Nanobody mutations against an Oceanospirillales helix-turn-helix regulator

The target is a helix-turn-helix transcriptional regulator from Oceanospirillales, possibly one domain of it: MQFSVFIQKHGDDEVAAMLGVKKRTVSSWRRMERAPTPEQAYNIIEKTQQVVDWQGIYQPYVTYRKRQKSKKQSMLTQHNTQQTTNKH

The starting nanobody, numbered sequentially along the chain, is: QVQLQESGGGLVQAGGSLRLSCAVSGITEDIDLFYWYRQAPGKQRELVAIIFDDGPTFYADSAKGRFTISRDNTKNTVYLQMDNLKPEDTAVYYCNAYYEDTNYWGQGTQVTVSS

Predicted structure:
Amino acid sequence: MQFSVFIQKHGDDEVAAMLGVKKRTVSSWRRMERAPTPEQAYNIIEKTQQVVDWQGIYQPYVTYRKRQKSKKQSMLTQHNTQQTTNKH
Amino acid sequence: QVQLQESGGGLVQAGGSLRLSCAVSGITEDIDLFYWYRQAPGKQRELVAIIFDDGPTFYADSAKGRFTISRDNTKNTVYLQMDNLKPEDTAVYYCNAYYEDTNYWGQGTQVTVSS
């Protein structure tokens, strides 16, 4: 299962309590603002009993970033906008 | 048809090195994510390493400091350099390529590390 879908199904508060993290951290993952660290990913996989796995954590984030890059590419050809680098 | 072909496995002495390769055919675009997994007899399949299309890498704790994942986008190929191999590294190693919401799996390559 994708981690973003898992968060949407259970809600930010329930997932934050399950994982022992702040609600703000959960919402940042759901909105694709950042990806979990490897240590956080181990916790997610363990606490969800492998319902969410490595693929479910990182694939939605990469798909999201690819779509945002394509949008910025289109805007760059029109407006010469400076791109931001992705942080992992 | 999309196909993944692993190679570079074999028998090696403890402390030795191997380089695994996984070539993707049937896709001409850059692969979004490459993974290496491994599965030892009687154990669950576990992550070894991840590499993103823009270069960042993640390693499982068992792989840190000994294994290096890399990719060649001109060949749509991912590599796993394995150094200082231990008997505990004995497993079938699988590559996975993620592209456009689809995961593609290789057939696996056996790595056997003798003491």
């Amino acid at each position: 299962m994708q981690f973003s879908v898992f968060i949407q199904k259970h809600g930010d508060d329930e997932v934050a309590a399950m994982l022992g993290v702040k609600k703000r951290t959960v919402s940042s993952w759901r909105r694709m603002e950042r990806a979990p660290t490897p240590e956080q990913a181990y916790n997610i996989i363990e606490k969800t009993q492998q319902v969410v796995d490595w693929q479910g954590i990182y694939q939605p984030y990469v798909t999201y970033r690819k779509r945002q890059k394509s949008k910025k590419q289109s805007m760059l050809t029109q407006h010469n906008t400076q791109q931001t680098t992705n942080k992992h | 048809q999309v196909q993944l072909q692993e190679s570079g496995g074999g028998l090696v002495q403890a402390g030795g090195s191997l380089r695994l390769s996984c070539a993707v055919s049937g896709i001409t675009e850059d692969i979004d994510l490459f993974y290496w997994y491994r599965q030892a007899p009687g154990k669950q399949r576990e992550l070894v390493a991840i590499i993103f299309d823009d270069g960042p890498t993640f390693y499982a704790d068992s792989a840190k400091g000994r294994f290096t994942i890399s990719r060649d986008n001109t060949k749509n190929t991912v590599y796993l350099q394995m150094d200082n191999l231990k008997p505990e590294d004995t497993a079938v190693y699988y590559c996975n390529a993620y592209y456009e919401d689809t995961n593609y799996w290789g057939q696996g390559t056996q790595v056997t590390v003798s003491s």

Every structure and every effect on binding described here is a computed prediction, not a measurement.

The first candidate, Asp32Gly + Phe52Tyr + Asp54Glu, ranks far worse than its parent, the starting nanobody. In the parent, Asp32 of CDR1 rests against target Val62 and forms a salt bridge with target Lys66. Glycine keeps only a faint touch on Val62, although binder Glu29 takes over the lysine. In CDR2, Phe52 lies against target Tyr58 and Val62, whereas tyrosine trades Tyr58 for Tyr61, and Glu54 loses the salt bridge that aspartate made with target Arg65. Binder Tyr35 also lets go of target Gln59. Any of these losses could contribute, and the mutations are dropped.

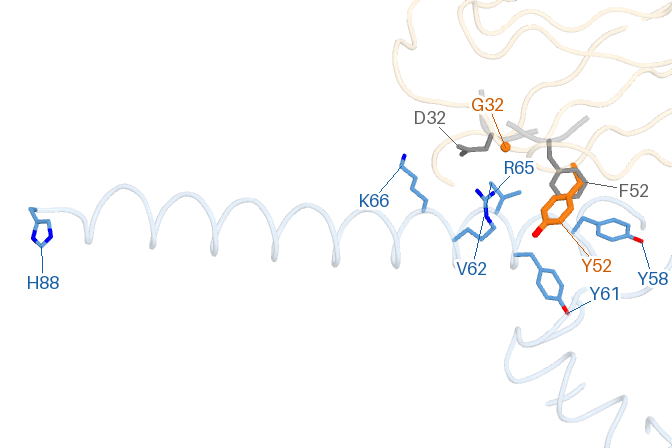
Phe52Tyr and Asp32Gly near target Tyr58, Tyr61, Val62 and Lys66, with old side chains gray, new ones orange and target residues blue. Throughout, dashed lines are the polar contacts of just the one model drawn; only those that persist from model to model count as bonds in the text.

Tyr35Glu + Phe52Tyr + Phe58Met is predicted to impair binding severely. The candidate has no reliable placement on the target, so only the old contacts can be read. Tyr35 of CDR1 lies along target Gln55 and Gln59 and hydrogen bonds to the latter, while Phe58 of CDR2 covers target Pro38 and Tyr58. Exchanging these rings for a charged side chain and a flexible one may remove too much shaped surface, but their effects cannot be separated from that of Phe52Tyr.

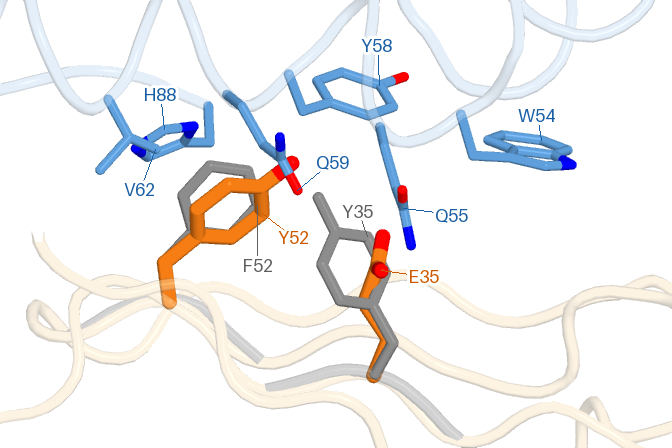
Tyr35Glu and Phe52Tyr laid onto the parent's pose, near target Gln55, Tyr58, Gln59 and Val62.

With Asn96Ser alone, in CDR3, the modelled interaction gets much weaker. Asparagine only grazes target Gln55, and serine forms a hydrogen bond to it. The contacts do not explain the result, but it shows that an added hydrogen bond need not make a better design. Asn96 stays.

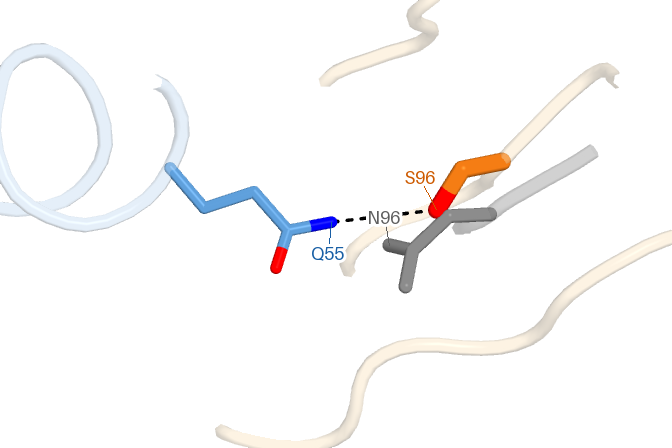
Asn96Ser beside target Gln55.

The single mutation Phe52Asp ranks far worse than the parent. The phenyl ring had covered target Tyr58 and Val62, and with aspartate the complex no longer settles into a dependable pose. A short carboxylate is costly to strip of water and offers little to an aromatic ring or a valine, so this part of the target probably needs a nonpolar partner.

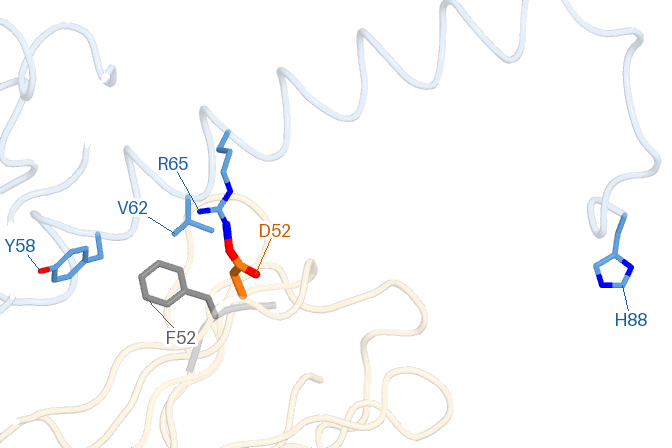
Phe52Asp with target Tyr58, Val62 and Arg65.

For Phe52His + Tyr98Asn + Asn103Tyr, predicted binding falls sharply. Again the pose is too uncertain to give new contacts. Histidine puts a smaller, more polar ring at position 52. In CDR3, the candidate gives up Tyr98, which leans on target Gln59 and hydrogen bonds to target Thr63, and Asn103, which hydrogen bonds to Gln59. No one mutation can be blamed, and the starting nanobody remains the parent.

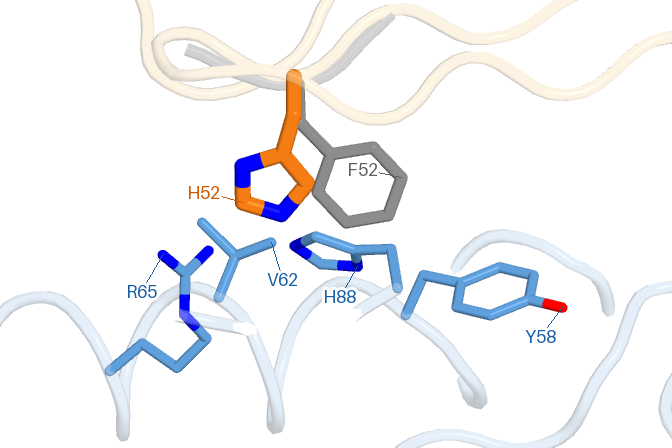
Phe52His laid onto the parent's pose, near target Tyr58, Val62 and Arg65.

Phe58Ile is predicted to improve binding. Isoleucine meets the same target residues as phenylalanine did, Pro38 and Tyr58, so this CDR2 position does not need a ring. A compact, branched hydrocarbon may fit that surface more comfortably, though the unchanged partners leave the reason open. This candidate becomes the parent.

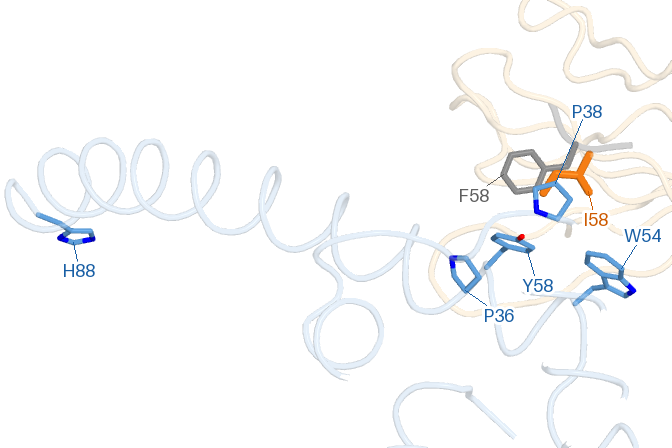
Phe58Ile among target Pro38, Trp54 and Tyr58.

Leu33Ile + Tyr98Phe ranks better than the new parent. In CDR1, Ile33 keeps leucine's contacts with target Gln59 and Val62 but no longer reaches target Tyr58. Phe98 still lies against Gln59 and, lacking a hydroxyl, loses the hydrogen bond to target Thr63. That bond is evidently dispensable in this pairing. Both side chains offer nonpolar surface to the target helix, but the contacts do not show why the pair does better or which mutation is responsible. Both are carried forward.

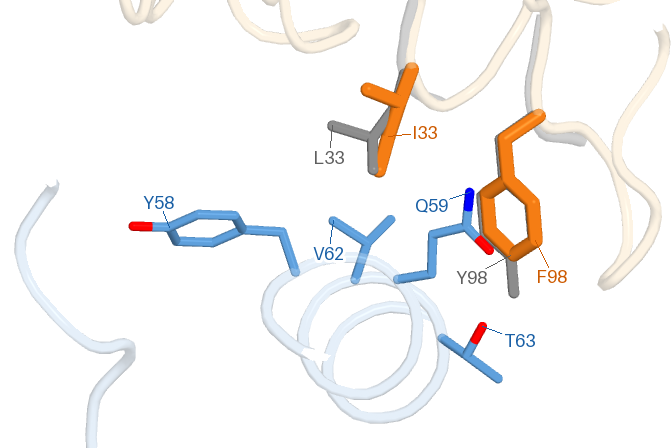
Leu33Ile and Tyr98Phe along target Tyr58, Gln59, Val62 and Thr63.

Tyr99Phe leaves predicted binding essentially unchanged. Neither ring at this CDR3 position makes a lasting contact with the target, which fits a hydroxyl that contributes little. The parent keeps Tyr99.

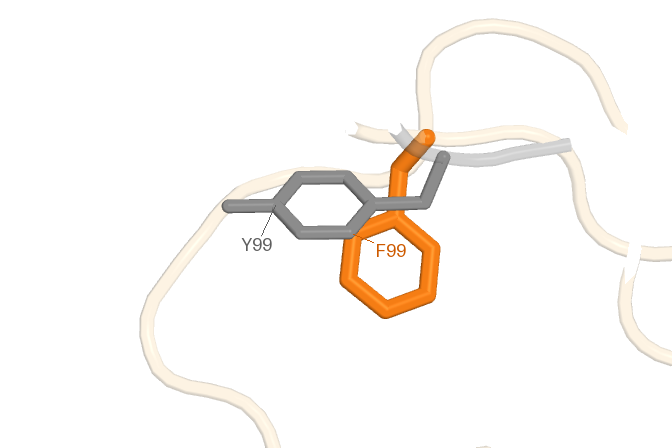
Tyr99Phe, with no target residue close enough to be drawn.

Under Asp32Ile + Phe98Gln, the modelled interaction becomes far weaker, and no trustworthy pose emerges. In the parent, Asp32 touches target Val62 and pairs with target Lys66, while Phe98 rests on target Gln59. Isoleucine cannot balance the lysine's charge, and glutamine replaces a flat ring with a flexible polar chain. Either loss could matter, and neither mutation is kept.

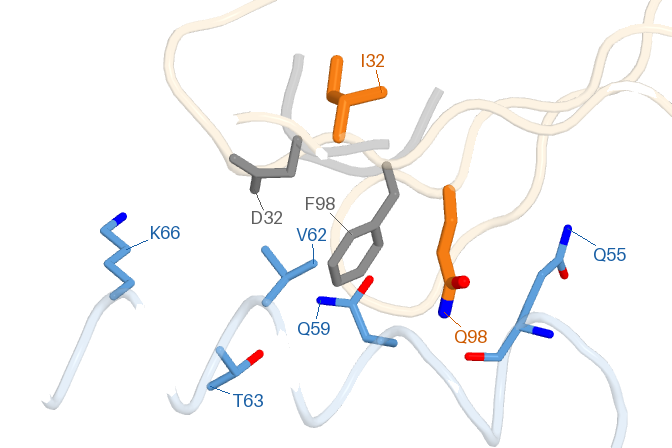
Asp32Ile and Phe98Gln near target Gln59, Val62, Thr63 and Lys66.

Ile33Gly is predicted to impair binding greatly. Isoleucine sits against target Gln59 and Val62, whereas glycine scarcely reaches Val62, and the nanobody shifts on the target. Binder Tyr35 loses both its contact with Gln55 and its hydrogen bond to Gln59. New contacts elsewhere, such as binder Tyr37 with target Trp54, do not compensate. Since this is a lone mutation, it suggests that bulk at position 33 helps seat the interface, although glycine may also loosen the loop.

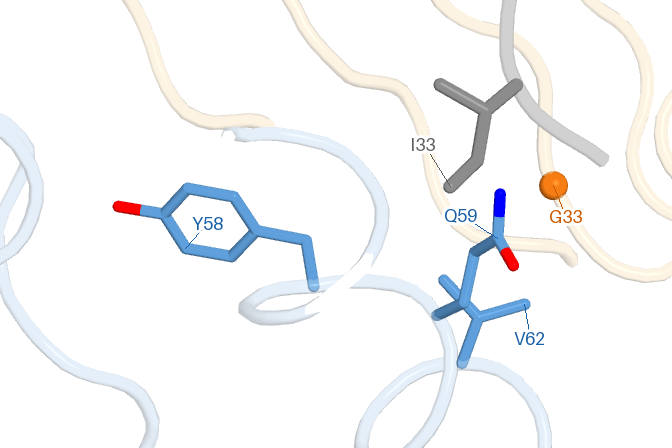
Ile33Gly facing target Tyr58, Gln59 and Val62.

Asp32Leu + Ile58Trp ranks worse than the parent. Leu32 still touches target Val62 and Lys66 but cannot form the salt bridge, which passes to binder Glu29. In this parent Ile58 contacts target Pro38, Trp54 and Tyr58, and the larger tryptophan keeps Pro38 and Trp54 but loses Tyr58. The backbone hydrogen bond between framework Asp61 and target Tyr42 disappears too. The indole may be too bulky here, or the lost charge may be the cost. The parent stands.

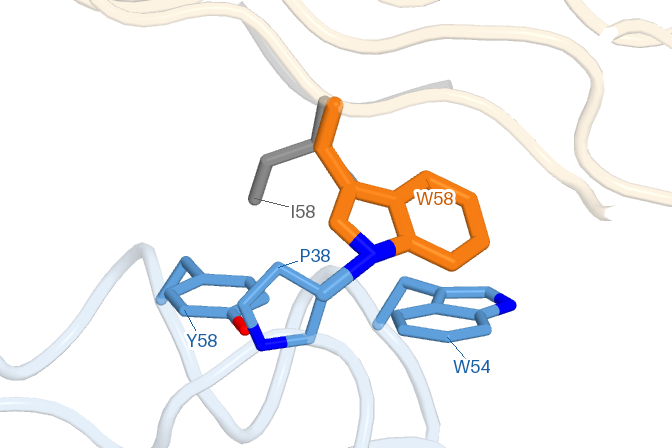
Ile58Trp with target Pro38, Trp54 and Tyr58.

Tyr35Asn + Ile50Ala + Phe52Ile makes the modelled interaction much weaker. Asn35 loses tyrosine's contacts with target Gln55 and Gln59 and only brushes target Trp54. In CDR2, Ala50 still meets Trp54, as isoleucine did, and Ile52 keeps target Tyr58 but not Val62. Every mutation shrinks a side chain, so the middle of the interface is probably left underfilled. New hydrogen bonds from binder Tyr37 to target Gln55 and from binder Tyr59 to target Tyr42 do not rescue it.

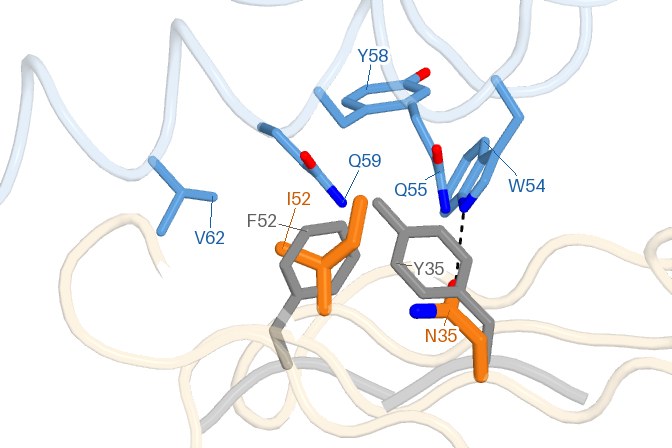
Phe52Ile and Tyr35Asn near target Trp54, Gln55, Tyr58, Gln59 and Val62.

With Asp53Gln + Asp101Glu + Thr102Val, binding is predicted to improve. Position 53 in CDR2 and position 102 in CDR3 make no persistent target contact before or after. Asp101 of CDR3 hydrogen bonds to target Thr63 and forms a salt bridge with target Arg67. Glutamate keeps the salt bridge and lies against Thr63 in place of the hydrogen bond. Its extra methylene may let it reach the arginine more easily, but the other mutations could act through loop shape or overall charge. All are carried into the new parent.

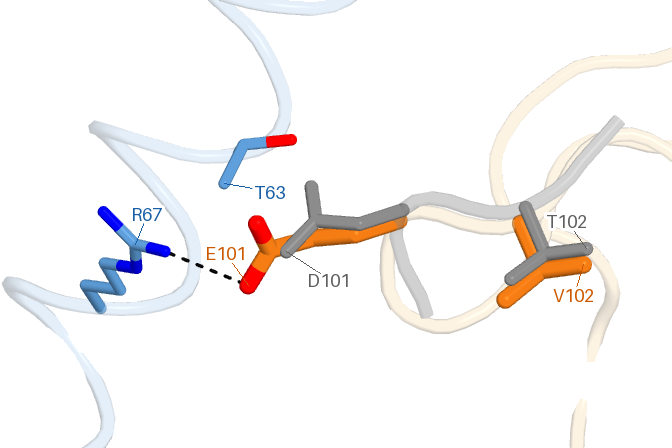
Asp101Glu and Thr102Val near target Thr63 and Arg67.

Asp30Ile + Tyr99Phe ranks about level with that parent. Position 30 in CDR1 stays clear of the target with either side chain, and both rings at position 99 just skim target Lys66. Even exchanging a charge for a hydrocarbon seems to matter little at this margin of the site. Neither mutation is adopted.

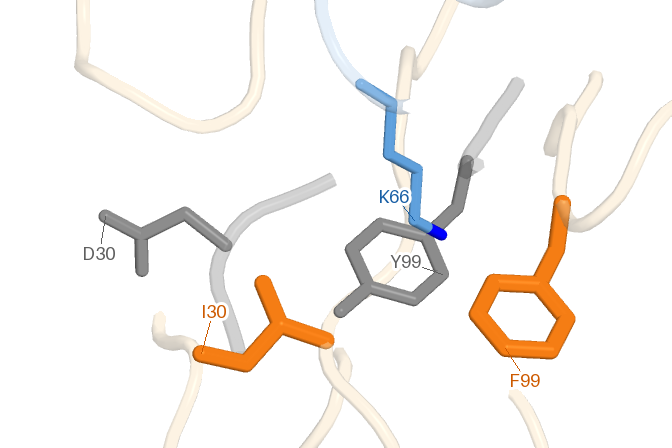
Tyr99Phe and Asp30Ile, with target Lys66.

Ile50Tyr + Phe52Trp + Tyr99Leu is predicted to impair binding heavily. Tyr50 contacts target Tyr58 where isoleucine contacted Trp54, and Trp52 spreads over target Tyr58, Tyr61, Val62 and Arg65. Leu99 stays as marginal as tyrosine was. Salt bridges appear from binder Glu29 to target Lys66 and from binder Asp54 to target Lys69, but binder Ile58 loses target Tyr58. The enlarged rings may crowd that tyrosine, and the wider contact brings no net benefit.

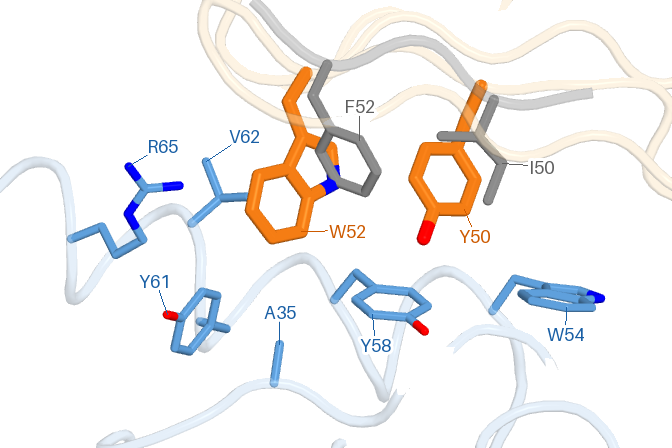
Phe52Trp and Ile50Tyr near target Trp54, Tyr58, Tyr61, Val62 and Arg65.

The modelled interaction weakens greatly with Asn96Asp + Phe98Leu + Asn103Asp, all in CDR3. Asp96 gains a hydrogen bond to target Gln55, as serine did, and Leu98 remains against target Gln59. Asp103 sits by Gln55 and loses asparagine's hydrogen bond to Gln59, and binder Tyr35 loses its own bond to that glutamine. The new carboxylates face neutral amides with no apparent countercharge, which may disturb this polar network, though the loss of the ring at 98 could also count. The parent is unchanged.

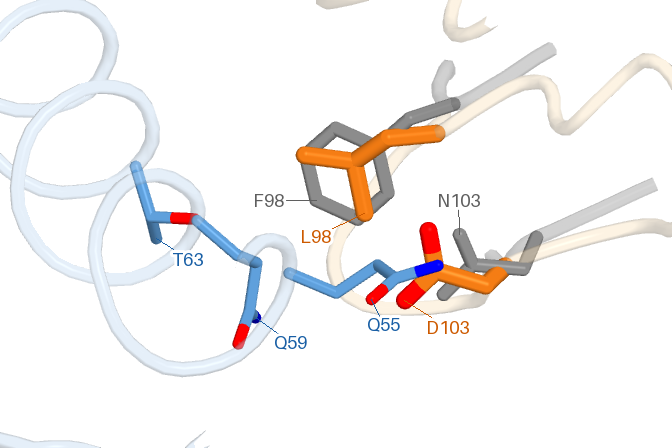
Asn103Asp and Phe98Leu near target Gln55, Gln59 and Thr63.

Ile50Tyr + Phe52Met ranks far below the parent. Tyr50 reaches both target Trp54 and Tyr58, but Met52 makes only glancing contact with Tyr58 and Val62, where phenylalanine sat firmly. As in the other Ile50Tyr candidate, binder Ile58 loses target Tyr58, which suggests that the new ring competes for it. A salt bridge from binder Asp54 to target Arg65 does not make up the difference.

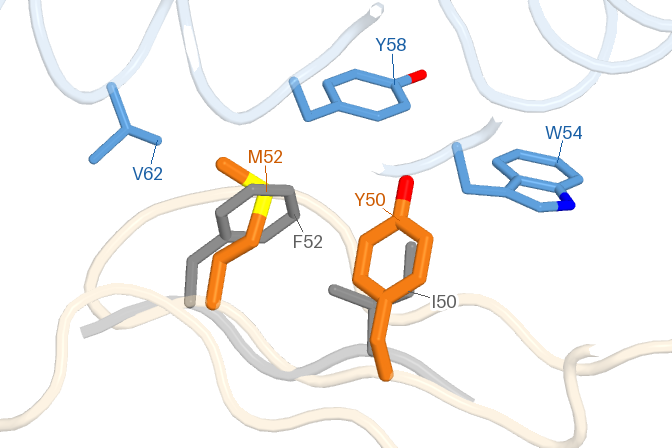
Ile50Tyr and Phe52Met with target Trp54, Tyr58 and Val62.

The best design overall carries Leu33Ile + Asp53Gln + Phe58Ile + Tyr98Phe + Asp101Glu + Thr102Val. It ranks far better than the starting nanobody, and its interface is predicted with confidence. Its sequence is: QVQLQESGGGLVQAGGSLRLSCAVSGITEDIDIFYWYRQAPGKQRELVAIIFQDGPTIYADSAKGRFTISRDNTKNTVYLQMDNLKPEDTAVYYCNAFYEEVNYWGQGTQVTVSS

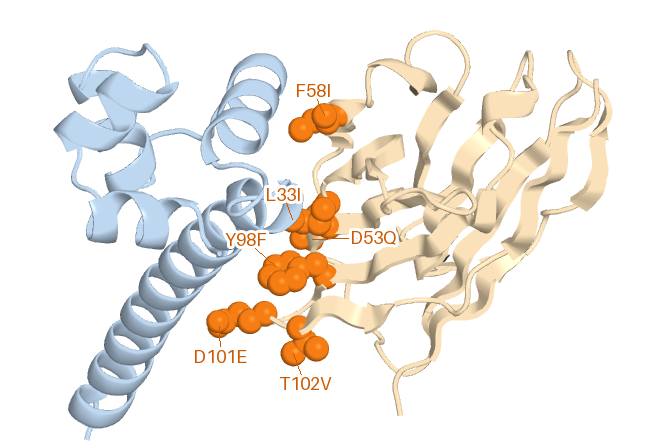
The whole final complex, with the target pale blue, the binder pale orange and side chains that differ from the start as orange spheres.

On this largely helical site, the predictions favor closely fitted nonpolar side chains over target Pro38, Trp54, Tyr58 and Val62. The binder supplies isoleucine at 33, 50 and 58, phenylalanine at 52 and framework Leu47. Lone mutations support bulk at 33, a nonpolar side chain at 52 and isoleucine over phenylalanine at 58. Every candidate that replaces Phe52 ranks far worse, though most carry other mutations too.

Around target Gln55 and Gln59, the predictions favor neutral partners: binder Tyr35 and Asn103 as hydrogen bonders, a phenyl ring at 98, and Asn96 left in place. Acidic side chains belong opposite the target's positive charges, with Asp32 at Lys66 and Glu101 at Arg67, while the Asp61 backbone meets target Tyr42. Binder positions 30 and 99 appear tolerant of the mutations tried.

The computed rankings argue against putting charge on the nonpolar patch or beside the glutamines, shrinking the central side chains, and enlarging positions 50, 52 or 58, although much of this rests on combined mutations. They also warn against judging a candidate by an extra hydrogen bond or salt bridge, since several gain one and still rank worse.